The target is a thioesterase domain-containing protein from an unclassified Bradyrhizobium, and the sequence used here may cover just one of its domains. The site is made mostly of loops, with a few helical residues, and offers both hydrophobic side chains and exposed backbone.

Target sequence: MFLLRGFMNIFSLGMDQLAYELQQKGIRADVSNHASWSSVASEAAAECKSGKIGSVILVGHSLGAGAAVDAARQLQQDGVRVALVVTLDPVSTTHAPSNVARLENYYLSNGVGAAVQKDAGFHGKLQNIDLANRPDAGHVAVSRLPDIHKRIIAQISAASGISCR

The starting design is a 71-residue minibinder: YDERKFAWAGRNFARFLRLKAEGKENPRIARNLARALRRIWREQRPLLNPFFYKLGKSIFGEMLREIEDFL

This is the structural model for those sequences.
């Protein structure tokens, strides 16, 4: 599982906490800067093809949300399937690639975030969850919300049966 | 723009959040952080393209609001 922080990656403090919570449950979680998204995709592809991992899951916040989708799109070119992409307040319009089985987007419509759209040929499940009416949500704070972490962890468990091959 | 100033802002805001959660944050230190964040934003915003300006304004506004709520 690969987590991507935004451009000002240190404002994605909840990503480190999510990785810690996953590691406590015995789920491998690697955190990287959004700028490393191509290297993350290459590593995920190599590990999938070697059988080191059975499924690919990507989570990104802010600029890291767009980077997670870009990584999924690179994996598509390598013939690798992505079980789950989670985006937390992506800061530009992006499109769910056809190799993604499920994309969950948490965003604030009253701020700098955007809904995710579908690419041509996307047949997976796309869910856009607007947090604008939630007083504890914010572009920075969204990565730290405990109930969203619990939901993401549950979705990761549900997605683990979807092979990256 | 100066990535080191943004990195400093993030590290110190992370520290603020951690200490606040533990009940150990000092209001004087938090006030000094708010002042430093306002200075960084003022100095850096003219150096940002419109995309990063909008993003930075959102981020710094949110950080300052959390510190002010603590104070």
């Amino acid at each position: 599982m690969f987590l991507l922080r935004g451009f000002m990656n240190i404002f994605s403090l909840g990503m480190d906490q999510l990785a810690y919570e996953l590691q406590q449950k015995g789920i491998r979680a690697d955190v990287s800067n959004h700028a490393s998204w191509s290297s993350v995709a290459s590593e995920a592809a190599a590990e999938c093809k070697s059988g080191k991992i059975g499924s690919v899951i990507l989570v990104g916040h802010s600029l890291g949300a767009g980077a997670a989708v870009d990584a999924a799109r690179q994996l598509q070119q390598d013939g690798v399937r992505v079980a789950l992409v989670v985006t937390l307040d992506p800061v530009s319009t992006t499109h769910a690639p056809s190799n993604v089985a499920r994309l969950e987007n948490y965003y604030l419509s009253n701020g700098v975030g955007a809904a995710v759209q579908k690419d041509a040929g996307f047949h997976g499940k796309l869910q856009n969850i607007d947090l604008a009416n939630r007083p504890d949500a914010g572009h920075v704070a969204v990565s730290r919300l405990p109930d969203i972490h619990k939901r993401i962890i549950a979705q990761i468990s549900a997605a683990s049966g979807i092979s990256c091959r | 723009y100066d990535e080191r100033k943004f990195a400093w802002a993030g590290r110190n805001f992370a520290r603020f959040l951690r200490l606040k959660a533990e009940g150990k944050e000092n209001p004087r230190i938090a006030r000094n952080l708010a002042r430093a964040l306002r200075r960084i934003w003022r100095e850096q915003r003219p150096l940002l393209n419109p995309f990063f300006y909008k993003l930075g304004k959102s981020i710094f506004g949110e950080m300052l609001r959390e510190i002010e709520d603590f104070l």

Every structure and every effect on binding described here comes from computation, not from measurement.

At the start, the binder's third helix supplies most of the interface, lying against target F7 and F11, target L63, V91 and V112, and the target stretch from G138 to R144. Its first helix reaches target M8, L13 and R144. In each round, a script applies a set of swaps to the incumbent, the best binder design so far.

Round 1. What does Y1V/A14I/E62I do to the starting design?

Result: Predicted affinity is much lower, and the starting design stays. Before the swaps, binder Y1 rests on target F7 and binder A14 on target L13. Binder E62 lies against target G138 and V140 and hydrogen-bonds to the backbone of H139, V140 and A141. The variant cannot be placed reliably on the target. Isoleucine's side chain cannot make those hydrogen bonds, a plausible cause, although the other swaps may contribute.

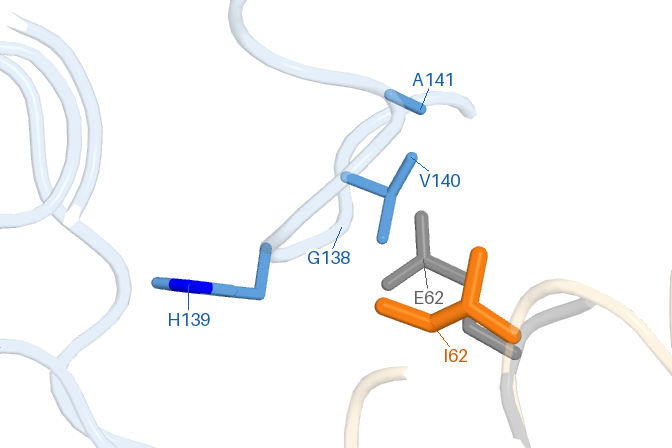
E62I, overlaid on the earlier pose, with the old side chain in gray, the new one in orange and target G138, H139, V140 and A141 in blue. Throughout, dashed lines are the polar contacts of just the one model drawn; a bond that most other predictions lack is treated as absent in the text.

Round 2. How does the third helix respond to F51H/F52L/K54E?

Result: These swaps are predicted to weaken binding greatly and are dropped. In the incumbent, binder F51 covers target L63 and V91, binder F52 meets target F7, and binder K54 lies along target V112. No dependable pose emerges for the variant. Histidine is more polar than phenylalanine and leucine is smaller, so both may suit these hydrophobic surfaces less well.

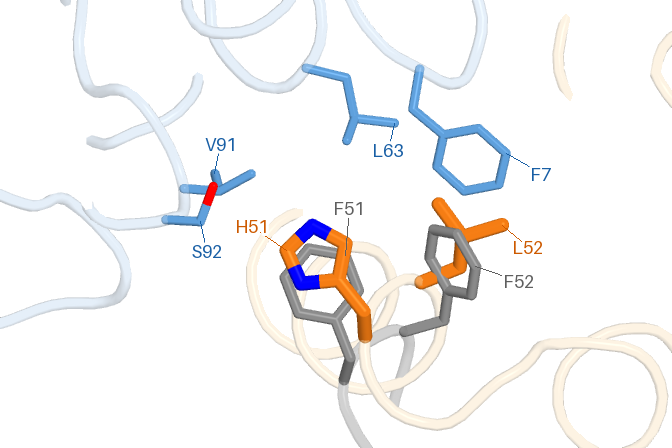
F51H and F52L beside target F7, L63, V91 and S92.

Round 3. What follows from G10H/L17E/I59Y?

Result: The variant has far lower predicted affinity and is set aside. On the binder's first helix, G10 grazes target I10 and F11, and L17 leans on target R144. On the third, I59 sits among target F11, H139 and V140. Histidine and tyrosine may be too bulky for their places, but the variant's pose is too uncertain to show it.

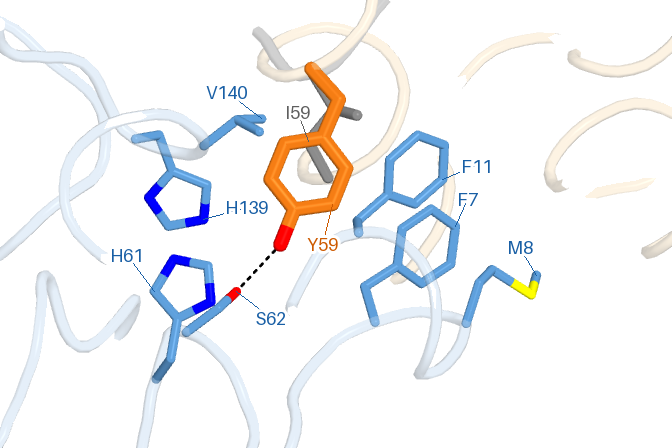
I59Y with nearby target residues, including F7, F11, H139 and V140.

Round 4. How does E3I/S58N/I59V compare with the incumbent?

Result: It is predicted to strengthen binding and becomes the incumbent. Binder E3, on the first helix, has no consistent partner, whereas I3 settles against target M8, a good match of nonpolar side chains. Binder N58 touches target V112, as serine does. The shorter binder V59 keeps target F11 and V140 but gives up H139, and binder L55 loses target L63. The new contact with M8 may outweigh these losses, though no swap is tested alone.

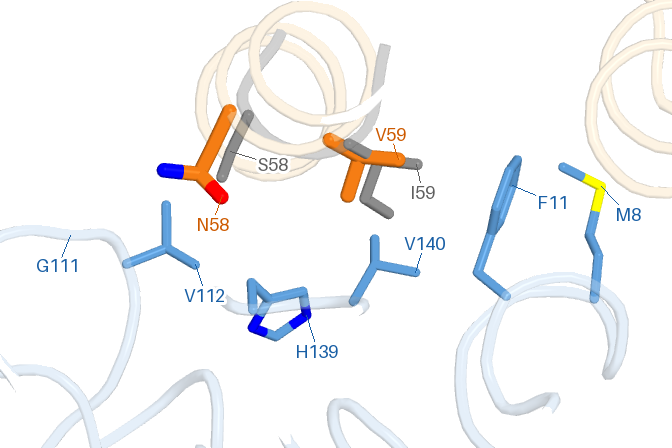
I59V and S58N with target M8, F11, G111, V112, H139 and V140.

Round 5. What happens with I3Y/F51Y/E66I?

Result: Predicted binding is much weaker, so the incumbent holds. The swaps alter binder I3 on target M8, binder F51 on target L63 and V91, and binder E66, which forms a salt bridge with target R144. The variant has no trustworthy pose. Isoleucine cannot form that bridge, and tyrosine at 51 may push a hydroxyl into a nonpolar patch.

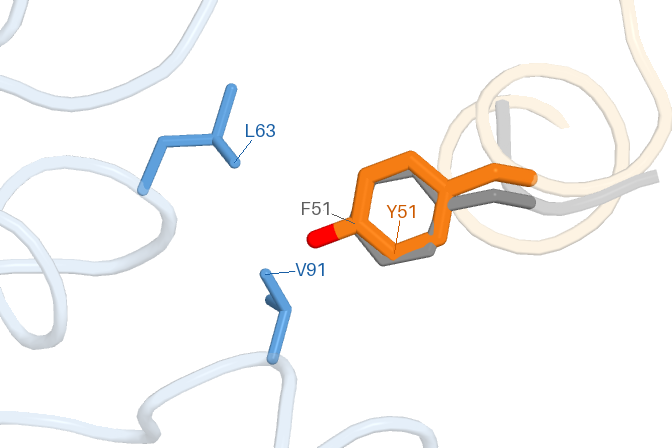
F51Y next to target L63 and V91.

Round 6. What is the effect of F13Y/K54R?

Result: Predicted affinity is higher, and both swaps are carried forward. Binder position 13, on the first helix, only brushes target V140 with either ring. Binder R54 lies on target V112 just as lysine does, keeping a long, positively charged side chain there. Meanwhile the salt bridge from binder E66 to target R144 disappears. These contacts do not explain the gain.

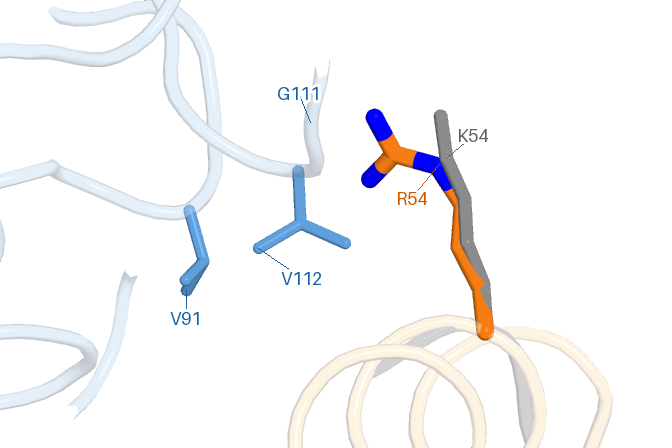
K54R alongside target V91, G111 and V112.

Round 7. How does the first helix respond to A7L/A14L?

Result: The pair is predicted to weaken binding and is not kept. Binder position 7 trades a faint touch on target I10 for one on M8. Binder L14 reaches target I10 as well as L13, alanine's partner, but binder L17 comes away from target R144. The extra bulk may shift the helix, gaining contact in one place at the cost of another.

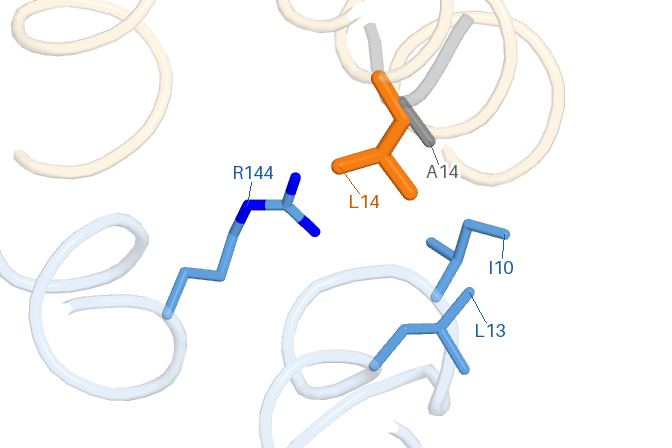
A14L with target I10, L13 and R144.

Round 8. What does Y1P/V59I change?

Result: Predicted affinity rises, making this the incumbent. Binder Y1, in the loop at the start of the chain, by now only skims target F7 and M8, and proline has no lasting contact. Restoring isoleucine at binder 59 adds target F7 and H139 to the F11 and V140 that valine reaches. Better filling of this hydrophobic space is a likely reason, though proline may also help. If so, round 4 may have gained despite its valine.

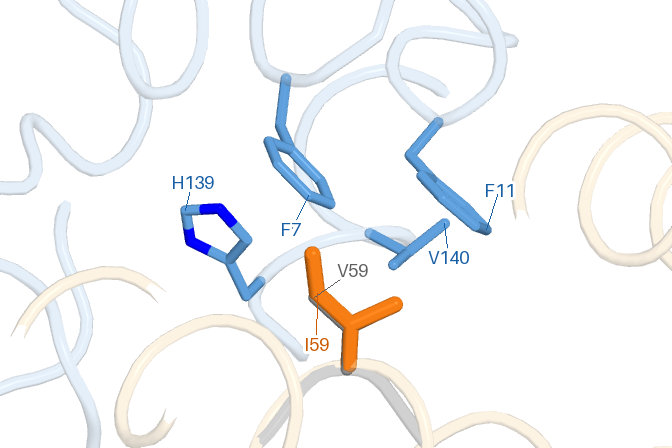
V59I among target F7, F11, H139 and V140.

Round 9. How does F52V/E62L fare?

Result: It is predicted to weaken binding sharply and is discarded. The incumbent sets binder F52 against target F7, while binder E62 hydrogen-bonds to the target backbone from H139 to A141. The variant finds no reliable placement. Valine removes an aromatic ring and leucine removes the hydrogen-bonding carboxylate, and either loss could be responsible.

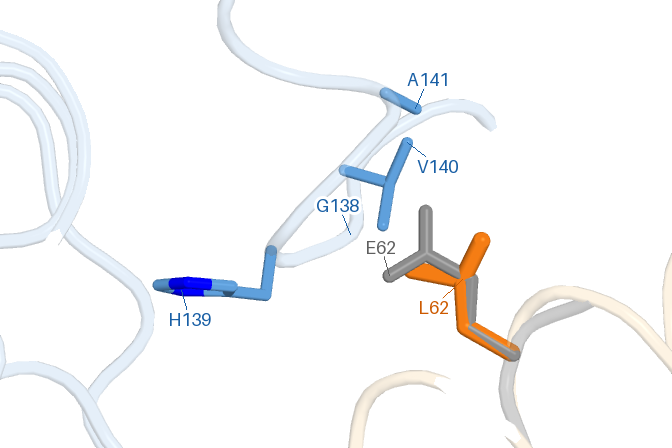
E62L, overlaid on the earlier pose, with target G138, H139, V140 and A141.

Round 10. What comes of F6V/F51E/L55Q?

Result: Predicted affinity falls far below the incumbent's. Binder F6 has only glancing contact with target I10 and F11 at this stage, but binder F51 covers target L63 and V91, and binder L55 now rests on target F7 and H139. The variant's contacts cannot be read with confidence. Burying glutamate and glutamine in place of those nonpolar side chains is probably costly, since both must shed water.

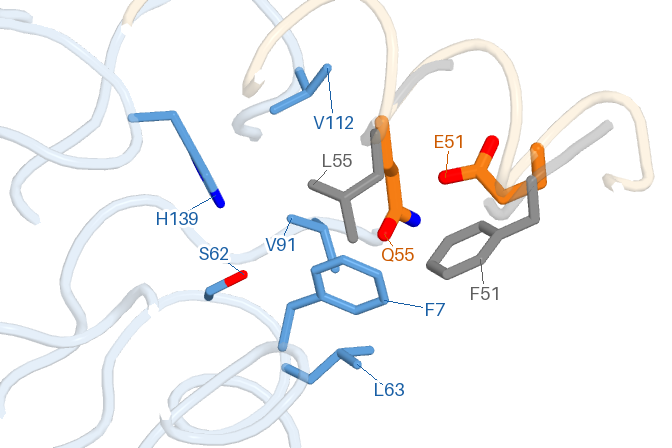
L55Q and F51E, overlaid on the earlier pose, near target F7, L63, V91 and H139.

Round 11. Where does R54H/E62Q leave the design?

Result: Binding is predicted to be much weaker, and neither swap stays. In the incumbent, binder R54 lies on target V112 and now also hydrogen-bonds to the backbone of G111, which the shorter histidine may not reach. Glutamine keeps roughly the shape of binder E62 but lacks its charge. This hints that the target backbone from H139 to A141 prefers a carboxylate, although the paired swaps and an unresolved pose leave that open.

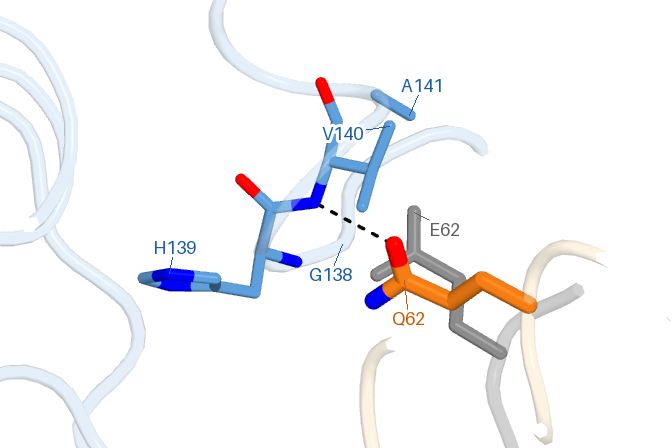
E62Q beside target G138, H139, V140 and A141.

Round 12. What is the outcome of Y13E/F51A/R54L?

Result: A large drop in predicted affinity leaves the incumbent in place. Binder Y13 only grazes target L13 and V140, so the other swaps seem likelier causes, though no firm pose is available. Alanine at binder 51 offers little to cover target L63 and V91, and leucine at binder 54 cannot reproduce arginine's hydrogen bond to target G111.

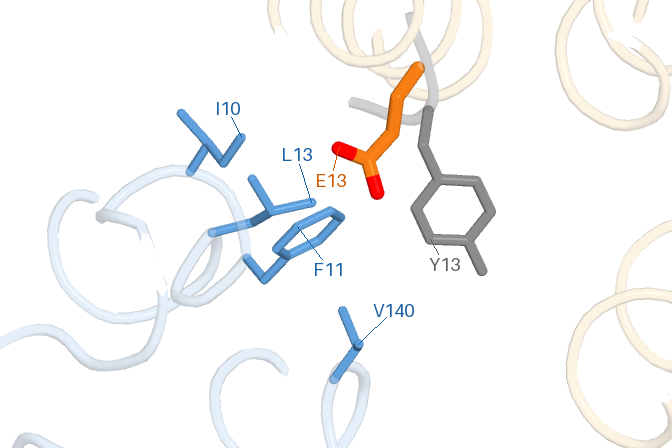
Y13E, overlaid on the earlier pose, with target I10, F11, L13 and V140.

Round 13. How does I3E/G61E affect the binder?

Result: Predicted affinity is lower, and the swaps are left behind. Binder position 3 still contacts target M8 as glutamate, and binder position 61, on the third helix, has no regular partner either way. The contacts alone do not account for the decline. A charged side chain may be a poorer neighbor for methionine, which would agree with round 4, but G61E could also matter.

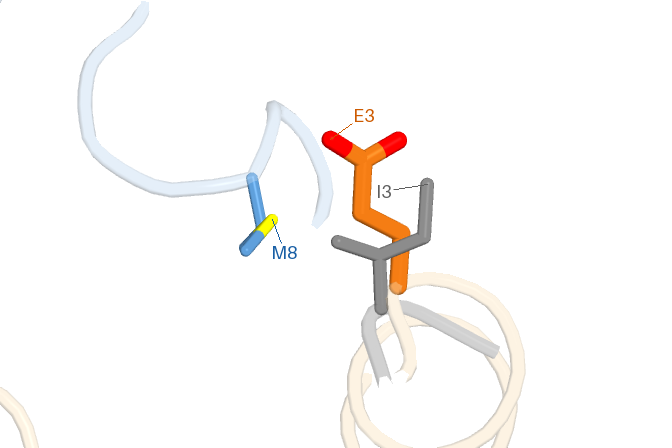
I3E next to target M8.

Round 14. What do the adjacent swaps E62M/M63L do?

Result: They are predicted to weaken binding severely and are dropped. Binder M63 rests on target F11, while binder E62 engages the target backbone from H139 to A141. The variant's position on the target is uncertain. Leucine preserves nonpolar character at 63, whereas methionine cannot replace the hydrogen bonds at 62, making that swap the stronger suspect.

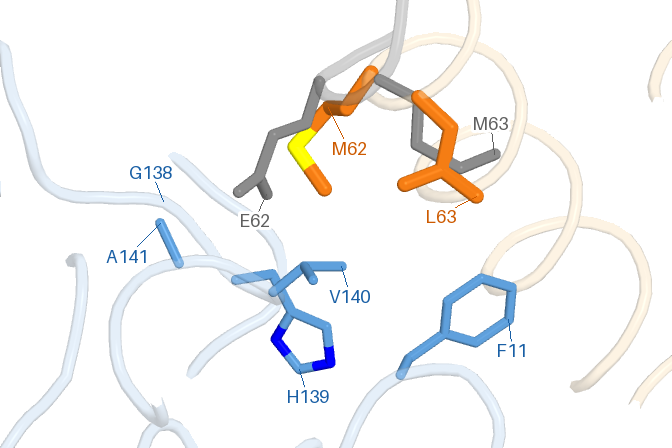
E62M and M63L with target F11 and G138 through A141.

Round 15. How does the design respond to G10K/F52L/I59Y?

Result: Its predicted affinity is far lower, and the incumbent remains. Binder G10 lies just within reach of target I10 and F11, binder F52 meets target F7, and binder I59 fits among target F7, F11, H139 and V140. No convincing pose is found after the swaps. As in round 3, larger residues arrive at both 10 and 59, so crowding is plausible at either, and losing the ring at 52 may add to it.

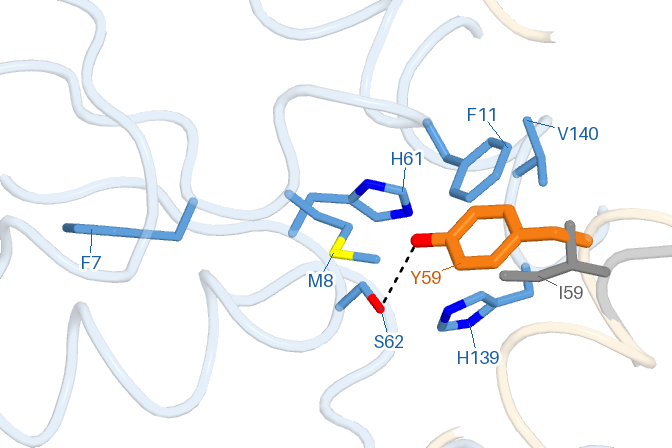
I59Y shown with target F7, M8, F11, H61, S62, H139 and V140.

Round 16. What difference does L55V/N58Y make?

Result: The pair is predicted to weaken binding greatly and is not adopted. Binder Y58 spreads over target G111, V112 and H139, where asparagine meets only V112. However, binder V55 touches target V91 in place of leucine's F7 and H139. Binder A14 also loses target L13, and binder R54 loses its hydrogen bond to target G111. The tyrosine's broader contact seems to come with a poorer overall fit.

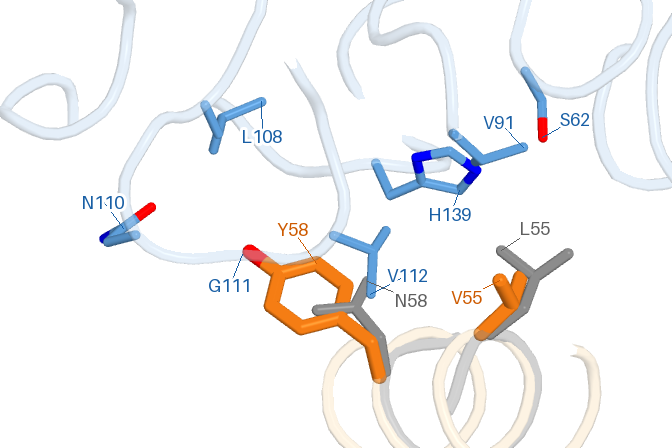
N58Y and L55V with target residues including V91, G111, V112 and H139.

Round 17. What happens with F51M/L55K/N58G?

Result: Predicted affinity is much lower, so the incumbent stands. Beforehand, binder F51 lies on target L63 and V91, binder L55 on target F7 and H139, and binder N58 on target V112. The variant yields no credible pose. Lysine may bring charge into a largely nonpolar contact, glycine may loosen the helix, and methionine lacks phenylalanine's flat face.

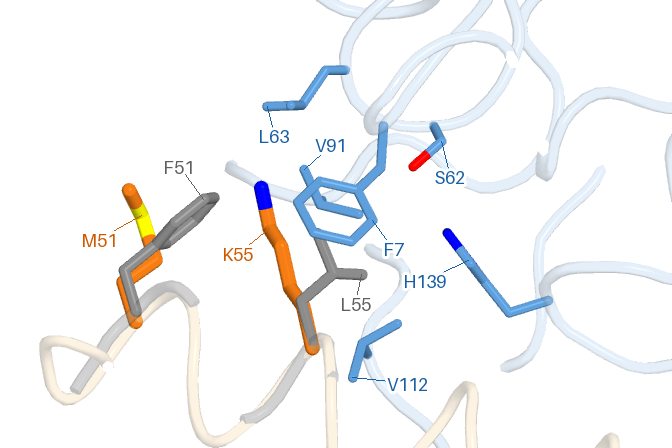
L55K and F51M, overlaid on the earlier pose, beside target F7, L63, V91 and H139.

The best design overall is the incumbent from round 8, which differs from the start by Y1P/E3I/F13Y/K54R/S58N. Its predicted affinity is far higher than the starting design's, and its interface is modelled with confidence.

Final sequence: PDIRKFAWAGRNYARFLRLKAEGKENPRIARNLARALRRIWREQRPLLNPFFYRLGKNIFGEMLREIEDFL

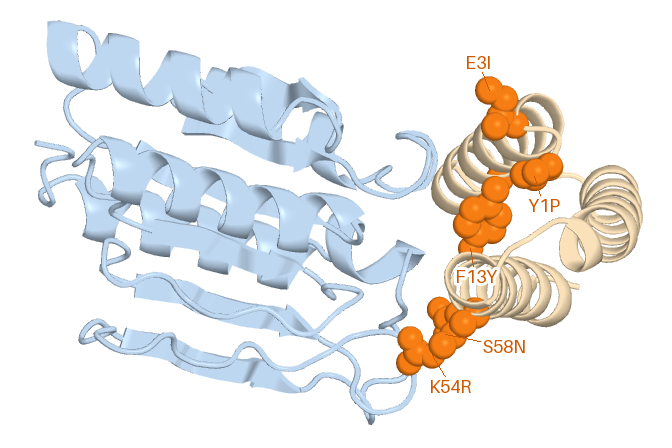
The whole final complex, with the target in pale blue, the binder in pale orange and the side chains that differ from the start as orange spheres.

For this target, the predictions favor a helix that combines a hydrophobic face with a polar anchor. Because swaps always come in groups, each preference is an inference. The anchor is binder E62, hydrogen-bonded to the backbone of target H139, V140 and A141. The binder's hydrophobic face calls for phenylalanine at 51 against target L63 and V91, phenylalanine at 52 against F7, leucine at 55 against F7 and H139, and methionine at 63 against F11. Binder position 59 suits a branched aliphatic residue, with valine tolerated and isoleucine reaching more of the site.

Around that core, the favored binder has R54 and N58 on target V112, with the arginine also bonding to the backbone of G111. Its first helix places nonpolar I3 on target M8, small A14 on target L13, and L17 on target R144, while a salt bridge to R144 appears dispensable. The predictions argue against replacing binder E62, even with glutamine, against giving up either phenylalanine at 51 and 52, and against polar or shorter residues at 55. They also suggest caution with added bulk at 7, 10 and 14, and with tyrosine at 58 or 59.